The target is the bacterial acyl-coenzyme A thioesterase PaaI.

Target sequence: MSSIDRDKFARHCGIEILETSEGYAKARMKISNEHLNGLDMTHGGALFSLADTTFAAAANTHDFDAVAVNANVSFLKPTTAGDEVIAEAREVNPRGRLGCVKVDVTDSSGDPVAVFEGLAYRKF

Starting minibinder sequence: NSDELDLENLIIMIEILGDRLLKILLVYEDPTDEQREKFKELAEKIMEKAKEKFEKKIGKDVFVNMDVIDAEDYILVFITFVPI

This is the structural model for those sequences.
Amino acid sequence: MSSIDRDKFARHCGIEILETSEGYAKARMKISNEHLNGLDMTHGGALFSLADTTFAAAANTHDFDAVAVNANVSFLKPTTAGDEVIAEAREVNPRGRLGCVKVDVTDSSGDPVAVFEGLAYRKF
Amino acid sequence: NSDELDLENLIIMIEILGDRLLKILLVYEDPTDEQREKFKELAEKIMEKAKEKFEKKIGKDVFVNMDVIDAEDYILVFITFVPI
């Protein structure tokens, strides 16, 4: 059982990991009414959680652990209940003490919804 | 000399989303005290130059936010450029 299966918060948010490979992860989240903010748009915290979970999955595809030390998100396009969002996380540097990971969040049309940058400290 | 920046310790990530957003992440690993100051100076120069170039490219004024996290064994700088 992977650590993502034990992630109760990711499960609560409906985050599903679709694919992992070395330095890469892909996940999805279907937006429900429980993800909405007071303006009936997808809560930024829900999008952040999707990106963060996907970042962590990508950063931990190696034989060493990686621990998040920083994350930054930019919200680009609103979504709402009934929408589906896809996150793809890719490490940009194969070596170094810090793993830098870019996460692109898109809707079902492939339009950008958010971008996220994660920094993880690699434990060798 | 030993207080110059070593490019092997530098990581750069640039994200451009048309005329909507520019983000630059700069990371320097294992800096000396002198390298910390040189890196911060470099980051400010990059920010100023990138702002000017981005404004010229998109024809809009740009708001810039720069966050510096100075840790014991690394420095990172996030620079976000938002058209206004």
């Amino acid at each position: 059982m992977s650590s993502i299966d034990r992630d109760k918060f990711a499960r609560h948010c409906g985050i599903e990991i679709l694919e992992t490979s070395e330095g890469y992860a892909k996940a999805r989240m279907k937006i429900s009414n429980e993800h909405l903010n007071g303006l009936d748009m997808t809560h930024g915290g829900a999008l952040f959680s999707l990106a963060d979970t996907t970042f962590a999955a990508a950063a931990n595809t190696h034989d060493f652990d990686a621990v998040a030390v920083n994350a930054n998100v930019s919200f680009l396009k609103p979504t709402t209940a009934g929408d589906e969002v896809i996150a793809e996380a890719r490490e940009v540097n194969p070596r170094g003490r810090l793993g830098c990971v870019k996460v692109d969040v898109t809707d079902s049309s492939g339009d950008p919804v958010a971008v996220f940058e994660g920094l993880a400290y690699r434990k060798f | 000399n030993s207080d110059e920046l070593d490019l092997e310790n530098l990581i750069i990530m640039i994200e451009i989303l048309g005329d909507r957003l520019l983000k630059i992440l700069l990371v320097y690993e294992d800096p000396t005290d002198e390298q910390r100051e040189k890196f911060k100076e470099l980051a400010e120069k990059i920010m100023e130059k990138a702002k000017e170039k981005f404004e010229k490219k998109i024809g809009k004024d740009v708001f810039v936010n720069m966050d510096v996290i100075d840790a014991e064994d690394y420095i990172l700088v996030f620079i976000t450029f938002v058209p206004i």

Every structure and outcome described here comes from a model's prediction, and none has been measured in an experiment.

Round 1 changes binder lysine 57 to arginine, in the first helix, where the lysine has no lasting contact with the target. The edit leaves predicted affinity about as it is. The arginine finds no steady partner either, probably because this position lies outside the interface. The starting design is kept.

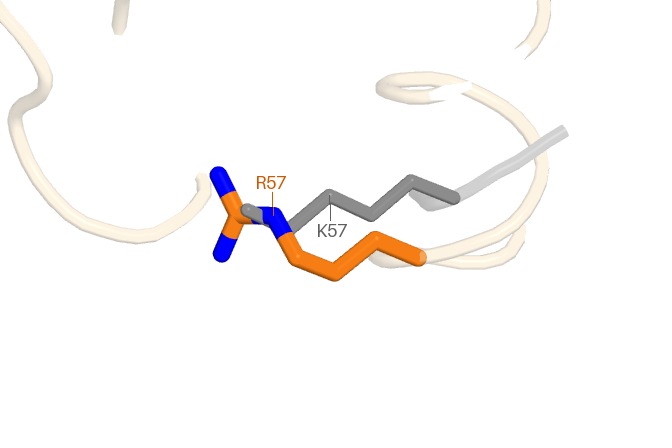
Binder lysine 57 to arginine, with the old side chain gray and the new one orange; target residues, blue in close-ups, are too distant to be drawn here. These views use one predicted model apiece and draw its polar contacts as dashes; some don't hold up in repeat predictions, and the text doesn't count them.

Round 2 changes binder isoleucine 11 to asparagine and valine 27 to alanine. Ile11, in strand 1, rests against target Asn93 and Cys100, while Val27, in strand 2, grazes target Leu98, Cys100 and Leu119. The pair yields a binder predicted to grip the target less firmly than the best design so far, and is dropped. Asn11 keeps the same neighbours and hydrogen-bonds to target Asn93, while Ala27 no longer reaches Cys100. Elsewhere, binder Asp73 loses its salt bridge to target Arg97. Reduced nonpolar surface may be the cost, though either edit could be responsible.

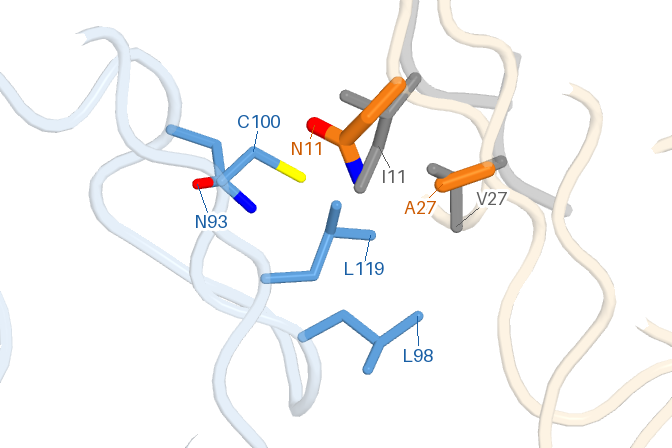
Binder isoleucine 11 to asparagine and valine 27 to alanine, with target Asn93, Leu98, Cys100 and Leu119.

Round 3 changes binder glutamate 15 to threonine. The glutamate, in strand 1, lies against target Lys102 and the like-charged Glu117. According to the prediction, the edit makes the binder worse at holding the target. The variant cannot be placed reliably, so no contacts explain why removing an apparent repulsion fails here. Glu15 stays.

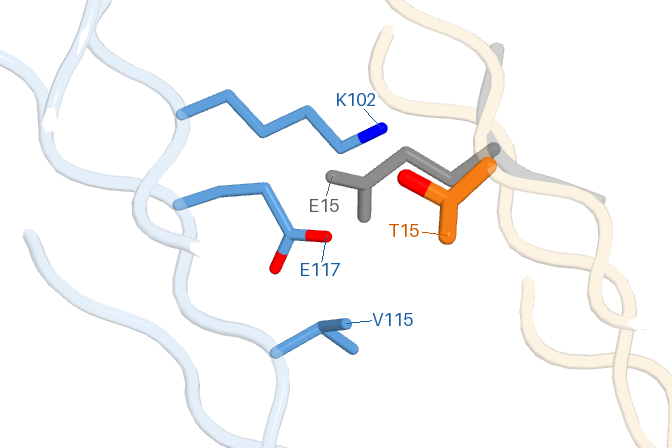
Binder glutamate 15 to threonine, with target Lys102, Val115 and Glu117.

Round 4 changes binder phenylalanine 78 to glycine, removing a strand 4 ring that covers target Asn70 and Asn72. Given this edit, the variant is expected to roughly equal the best design so far in binding. Gly78 makes no lasting contact, while binder Tyr74 picks up target Leu119. The ring seems to contribute little against these polar amides. The edit is not carried forward.

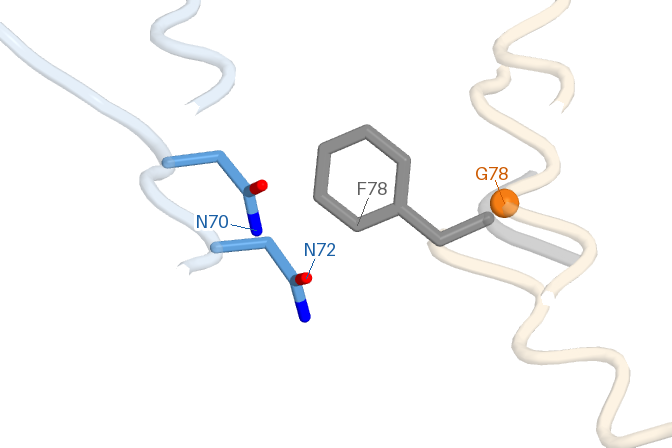
Binder phenylalanine 78 to glycine, with target Asn70 and Asn72.

Round 5 changes binder lysine 60 to arginine, at a loop position with no steady target partner. As far as predicted binding goes, the edit is neutral. Arg60 also stays clear of the target, which likely explains the result, and the starting design remains in place.

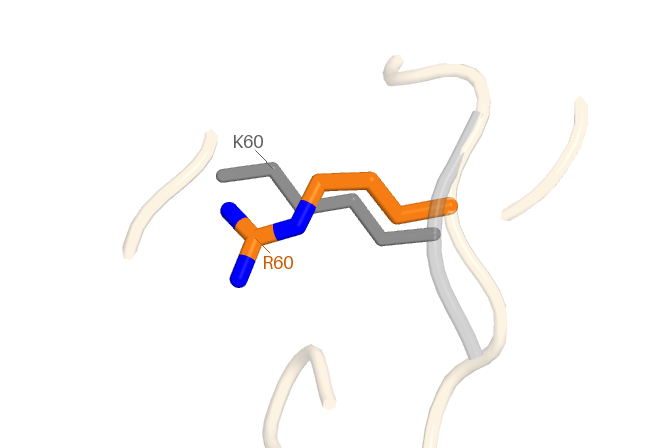
Binder lysine 60 to arginine, with no target residue near enough to draw.

Round 6 changes binder lysine 23 to methionine and tyrosine 74 to phenylalanine. Lys23, in strand 2, hydrogen-bonds to target Asn72 and Ser74 and forms a salt bridge with Glu117. Binder Tyr74, in strand 4, leans on target Leu98. Together the edits greatly weaken predicted affinity and are discarded. No dependable bound arrangement emerges. Methionine cannot replace the lysine's charge or donate its hydrogen bonds, a plausible cause, although the tyrosine loses its hydroxyl at the same time.

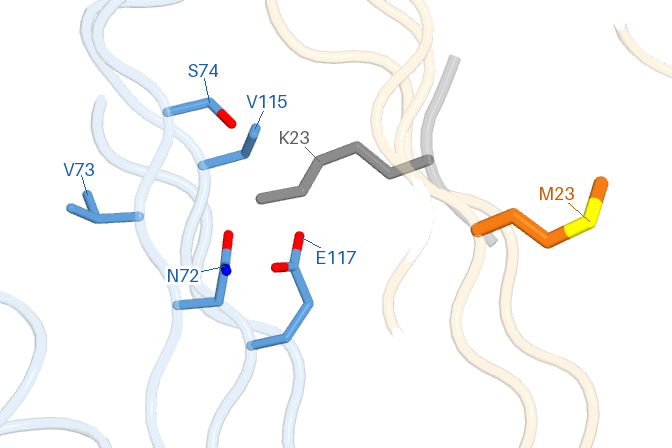
Binder lysine 23 to methionine, overlaid on the earlier design's pose, with target Asn72, Ser74 and Glu117.

Round 7 changes binder methionine 13 to phenylalanine and lysine 23 to threonine. Met13, in strand 1, lies across target Val92, Cys100, Val101, Lys102 and Glu117, and Lys23 links target Asn72, Ser74 and Glu117. The resulting binder is modelled to grip less firmly than the best design so far. Phe13 touches only target Val92 and Lys102, and Thr23 offers just a hydrogen bond to Glu117. The rigid ring may fit poorly, or the short, neutral threonine may be an inadequate substitute for lysine. Neither is kept.

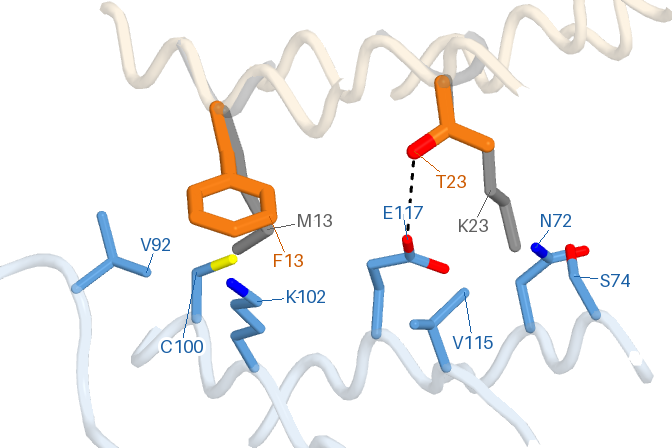
Binder methionine 13 to phenylalanine and lysine 23 to threonine, with target Asn72, Ser74, Val92, Lys102 and Glu117.

Round 8 changes binder leucine 25 to glutamate and aspartate 73 to valine. Leu25, in strand 2, brushes target Leu119. Asp73, in a binder loop, forms a salt bridge with target Arg97 and a hydrogen bond with Tyr121. According to the prediction, these edits make the binder far worse at holding the target, and both are dropped. Its position on the target is uncertain. Placing a charge beside a leucine and removing the arginine's acidic partner could each do harm.

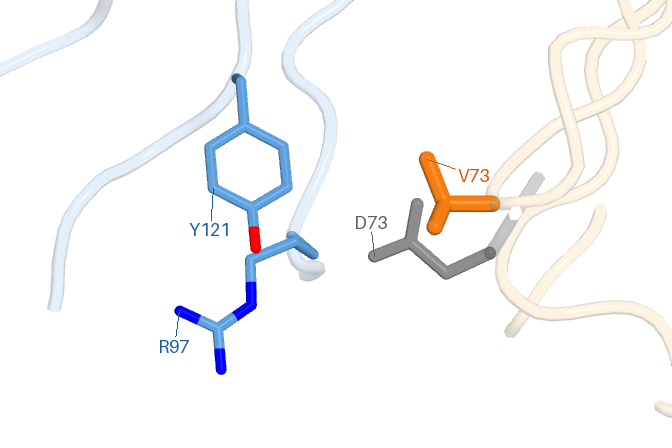
Binder aspartate 73 to valine, with target Arg97 and Tyr121.

Round 9 changes binder lysine 23 to isoleucine and aspartate 73 to proline. The old residues form salt bridges with target Glu117 and Arg97, respectively. Given these edits, the variant is expected to fall far short of the best design so far in binding. It has no trustworthy docked structure and is set aside. Losing both charged partners is a likely reason, and proline may also distort the loop.

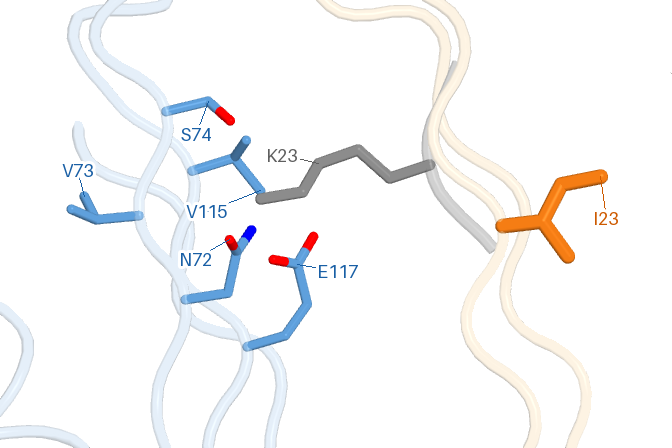
Binder lysine 23 to isoleucine, with target Asn72, Ser74 and Glu117.

Round 10 changes binder glutamate 15 to alanine and tyrosine 74 to glutamine. Glu15 meets target Lys102 and Glu117, and Tyr74 meets target Leu98. For predicted binding, the combination is strongly detrimental and is not retained. The modelled complex is too uncertain to show why. Both replacements are smaller and may leave target surface uncovered, but their effects cannot be separated.

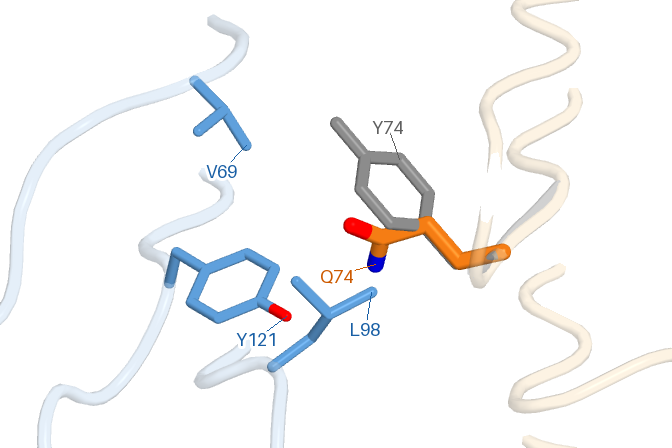
Binder tyrosine 74 to glutamine, overlaid on the earlier design's pose, with target Val69, Leu98 and Tyr121.

Round 11 changes binder aspartate 73 to isoleucine and leucine 76 to isoleucine. Asp73 engages target Arg97 and Tyr121, while Leu76, in binder strand 4, sits against target Asn70 and Leu119. The edits weaken predicted affinity, so the starting design stands. Ile73 touches Tyr121 without the salt bridge or hydrogen bond, and Ile76 keeps only Leu119. The lost polar interactions may outweigh gains elsewhere, which include a salt bridge from binder Glu15 to target Lys102.

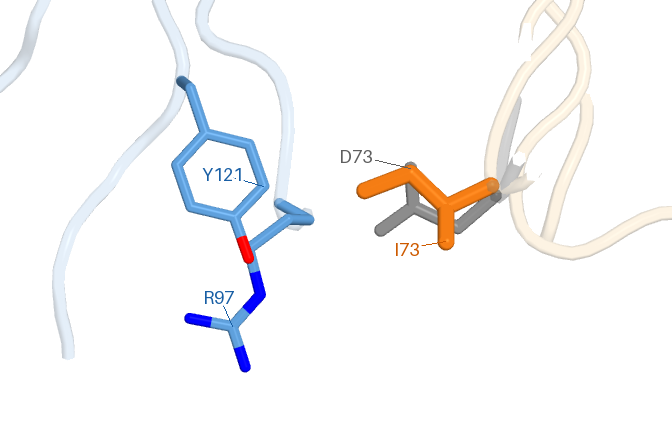
Binder aspartate 73 to isoleucine, with target Arg97 and Tyr121.

Round 12 changes binder methionine 13 to leucine and leucine 76 to isoleucine. Met13 spans target Val92, Cys100, Val101, Lys102 and Glu117, and binder Leu76 meets target Asn70 and Leu119. This yields a binder predicted to grip more firmly, and it becomes the best design so far. Leu13 touches only Val92, Ile76 retains the old partners, and binder Leu25 settles against target Leu119. Better nonpolar fit is possible, but the contacts alone do not explain the gain. Since Ile76 is tolerated here, the loss in round 11 more likely stems from position 73.

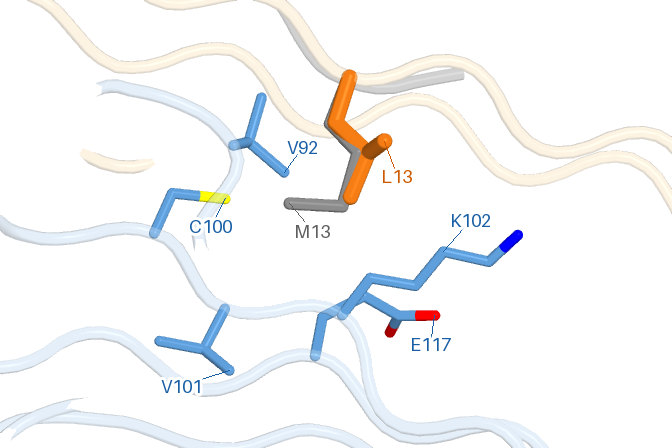
Binder methionine 13 to leucine, with target Val92, Cys100, Val101, Lys102 and Glu117.

Round 13 changes binder leucine 25 to lysine, where the leucine now rests on target Leu119. According to the prediction, the edit makes the binder far worse at holding the target. No reliable placement is found. As with glutamate in round 8, a charge probably suits this nonpolar contact badly, and this time no second edit shares the blame. Leu25 stays.

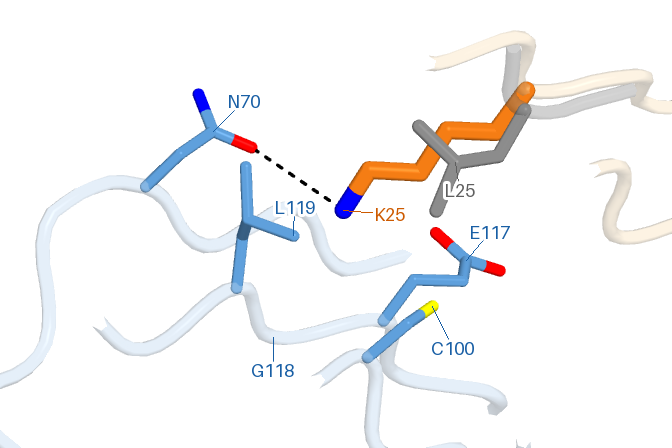
Binder leucine 25 to lysine, with target Asn70, Cys100, Glu117 and Leu119.

Round 14 changes binder leucine 17 to valine and phenylalanine 78 to arginine. In the best design so far, Leu17 in strand 1 touches target Leu76, and Phe78 lies against target Asn72 and Glu117. Given these edits, the variant is expected to surpass that design in binding, and both are carried forward. Val17 reaches target Leu76 and Pro112. Arg78 hydrogen-bonds to target Asn70, lies along Asn72 and forms a salt bridge with Glu117. Arginine appears to suit this polar, acidic patch better than a ring does, although the valine may share the credit.

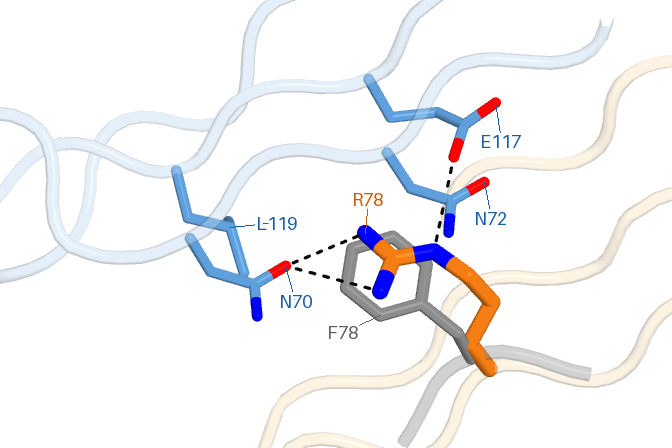
Binder phenylalanine 78 to arginine, with target Asn70, Asn72, Glu117 and Leu119.

Round 15 changes binder glutamate 15 to threonine, in the updated design. Glu15 touches target Lys102 and Glu117, with its charge close to both Asp104 and Glu117. As far as predicted binding goes, the edit is beneficial, and it is kept. Thr15 fits against target Lys102 and Val115, plausibly relieving the repulsion. The same edit loses in round 3, so its value depends on the surrounding sequence. Perhaps the intervening edits secure the binder well enough for that relief to count.

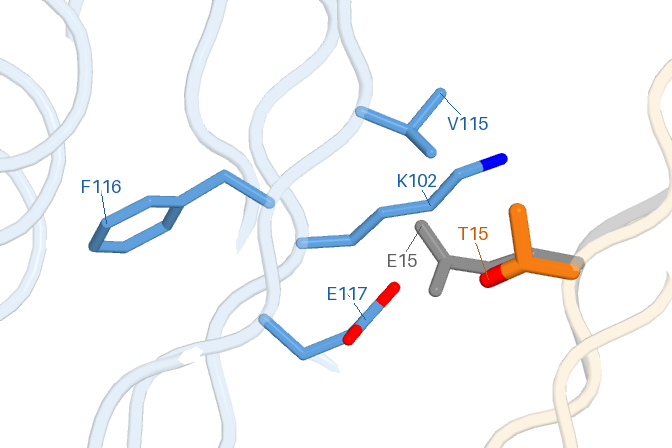
Binder glutamate 15 to threonine, with target Lys102, Val115, Phe116 and Glu117.

Round 16 changes binder leucine 13 to methionine. Leu13 by now contacts target Val92, Cys100, Lys102 and Glu117. The edit weakens predicted affinity and is dropped. Met13 trades target Cys100 for Val101 and keeps the rest. This isolates a preference for leucine, possibly because its branched side chain has less flexibility to lose on binding.

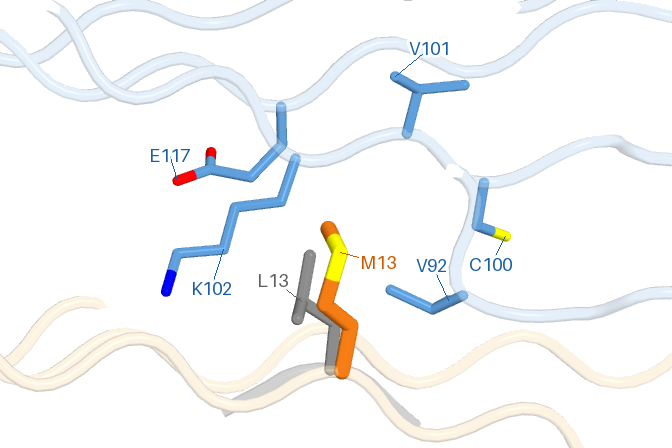
Binder leucine 13 to methionine, with target Val92, Cys100, Val101, Lys102 and Glu117.

Round 17 changes binder valine 17 to methionine and arginine 78 to tyrosine. Val17 touches target Leu76 and Pro112, and Arg78 engages target Asn70, Asn72 and Glu117. The pair yields a binder computed to grip less firmly than the best design so far. Met17 adds target Val115, while Tyr78 keeps the hydrogen bond to Asn70 but lacks the salt bridge. Binder Lys23 also loses its close fit against Glu117. The missing positive charge is a likely cause, though not an isolated one. Neither edit is kept.

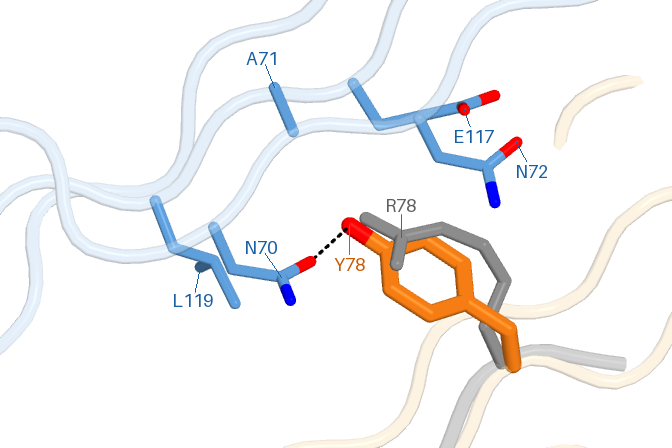
Binder arginine 78 to tyrosine, with target Asn70, Asn72, Glu117 and Leu119.

Round 18 changes binder leucine 13 to methionine and tyrosine 74 to phenylalanine. Leu13 meets target Val92, Cys100, Lys102 and Glu117, and Tyr74 meets target Leu98 and Tyr121. According to the prediction, the edits make the binder worse at holding the target, and they are discarded. Met13 again trades Cys100 for Val101, Phe74 keeps only Leu98, and binder Asp73 loses its hydrogen bond to target Tyr121 while gaining a backbone hydrogen bond with Arg97. Methionine alone loses in round 16, so the phenylalanine's effect remains unclear.

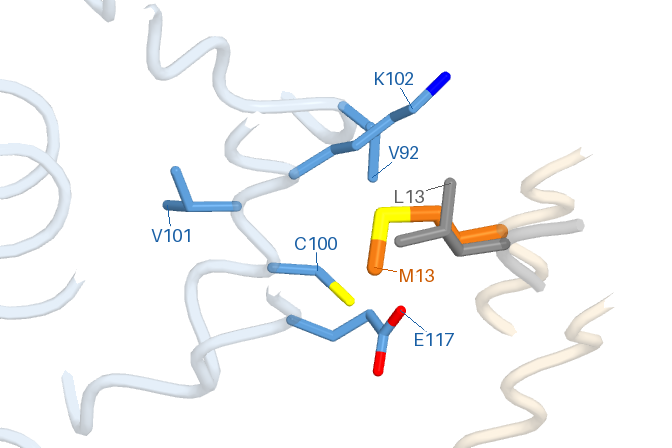
Binder leucine 13 to methionine, beside target Val92, Cys100, Val101, Lys102 and Glu117.

The overall best is the round 15 design, which carries Leu13, Thr15, Val17, Ile76 and Arg78 and is predicted to bind far better than the start.

Final sequence: NSDELDLENLIILITIVGDRLLKILLVYEDPTDEQREKFKELAEKIMEKAKEKFEKKIGKDVFVNMDVIDAEDYIIVRITFVPI

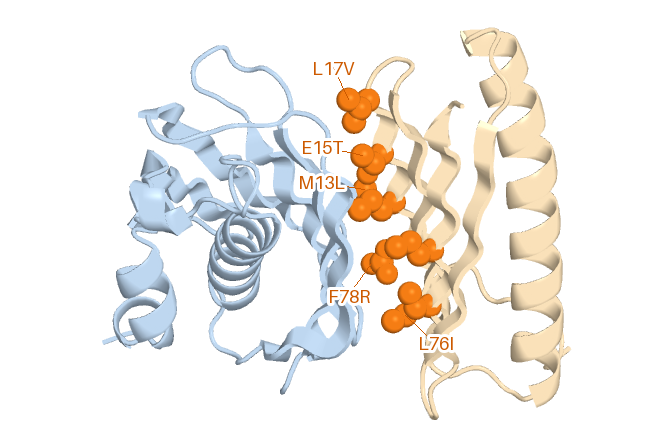
The final complex, with the target pale blue, the binder pale orange and the side chains that differ from the start as orange spheres.

The predictions favor a binder whose strands combine compact nonpolar side chains with well-placed charges. Long, positive side chains at binder positions 23 and 78 pair with target Glu117 and, between them, hydrogen-bond to Asn70, Asn72 and Ser74. Aspartate at binder position 73 engages target Arg97 and Tyr121, with binder Tyr74 covering Leu98 alongside. Aliphatic residues suit binder positions 11 and 13 near target Cys100, position 17 against target Leu76 and Pro112, and positions 25, 27 and 76 around target Leu119. A small, neutral threonine is favored at binder position 15, but only in the design that already carries the other retained edits. Binder Arg20 and Glu29 hydrogen-bond to the target backbone and Asp30 pairs with target Arg97, though no edit tests them.

The predictions argue against a charge at binder position 25 and against methionine in place of Leu13. With less certainty, because those edits come in pairs, they also disfavor making Ile11 polar, putting a ring at position 13, removing the ring at position 74, or taking the charge from Lys23, Asp73 or Arg78.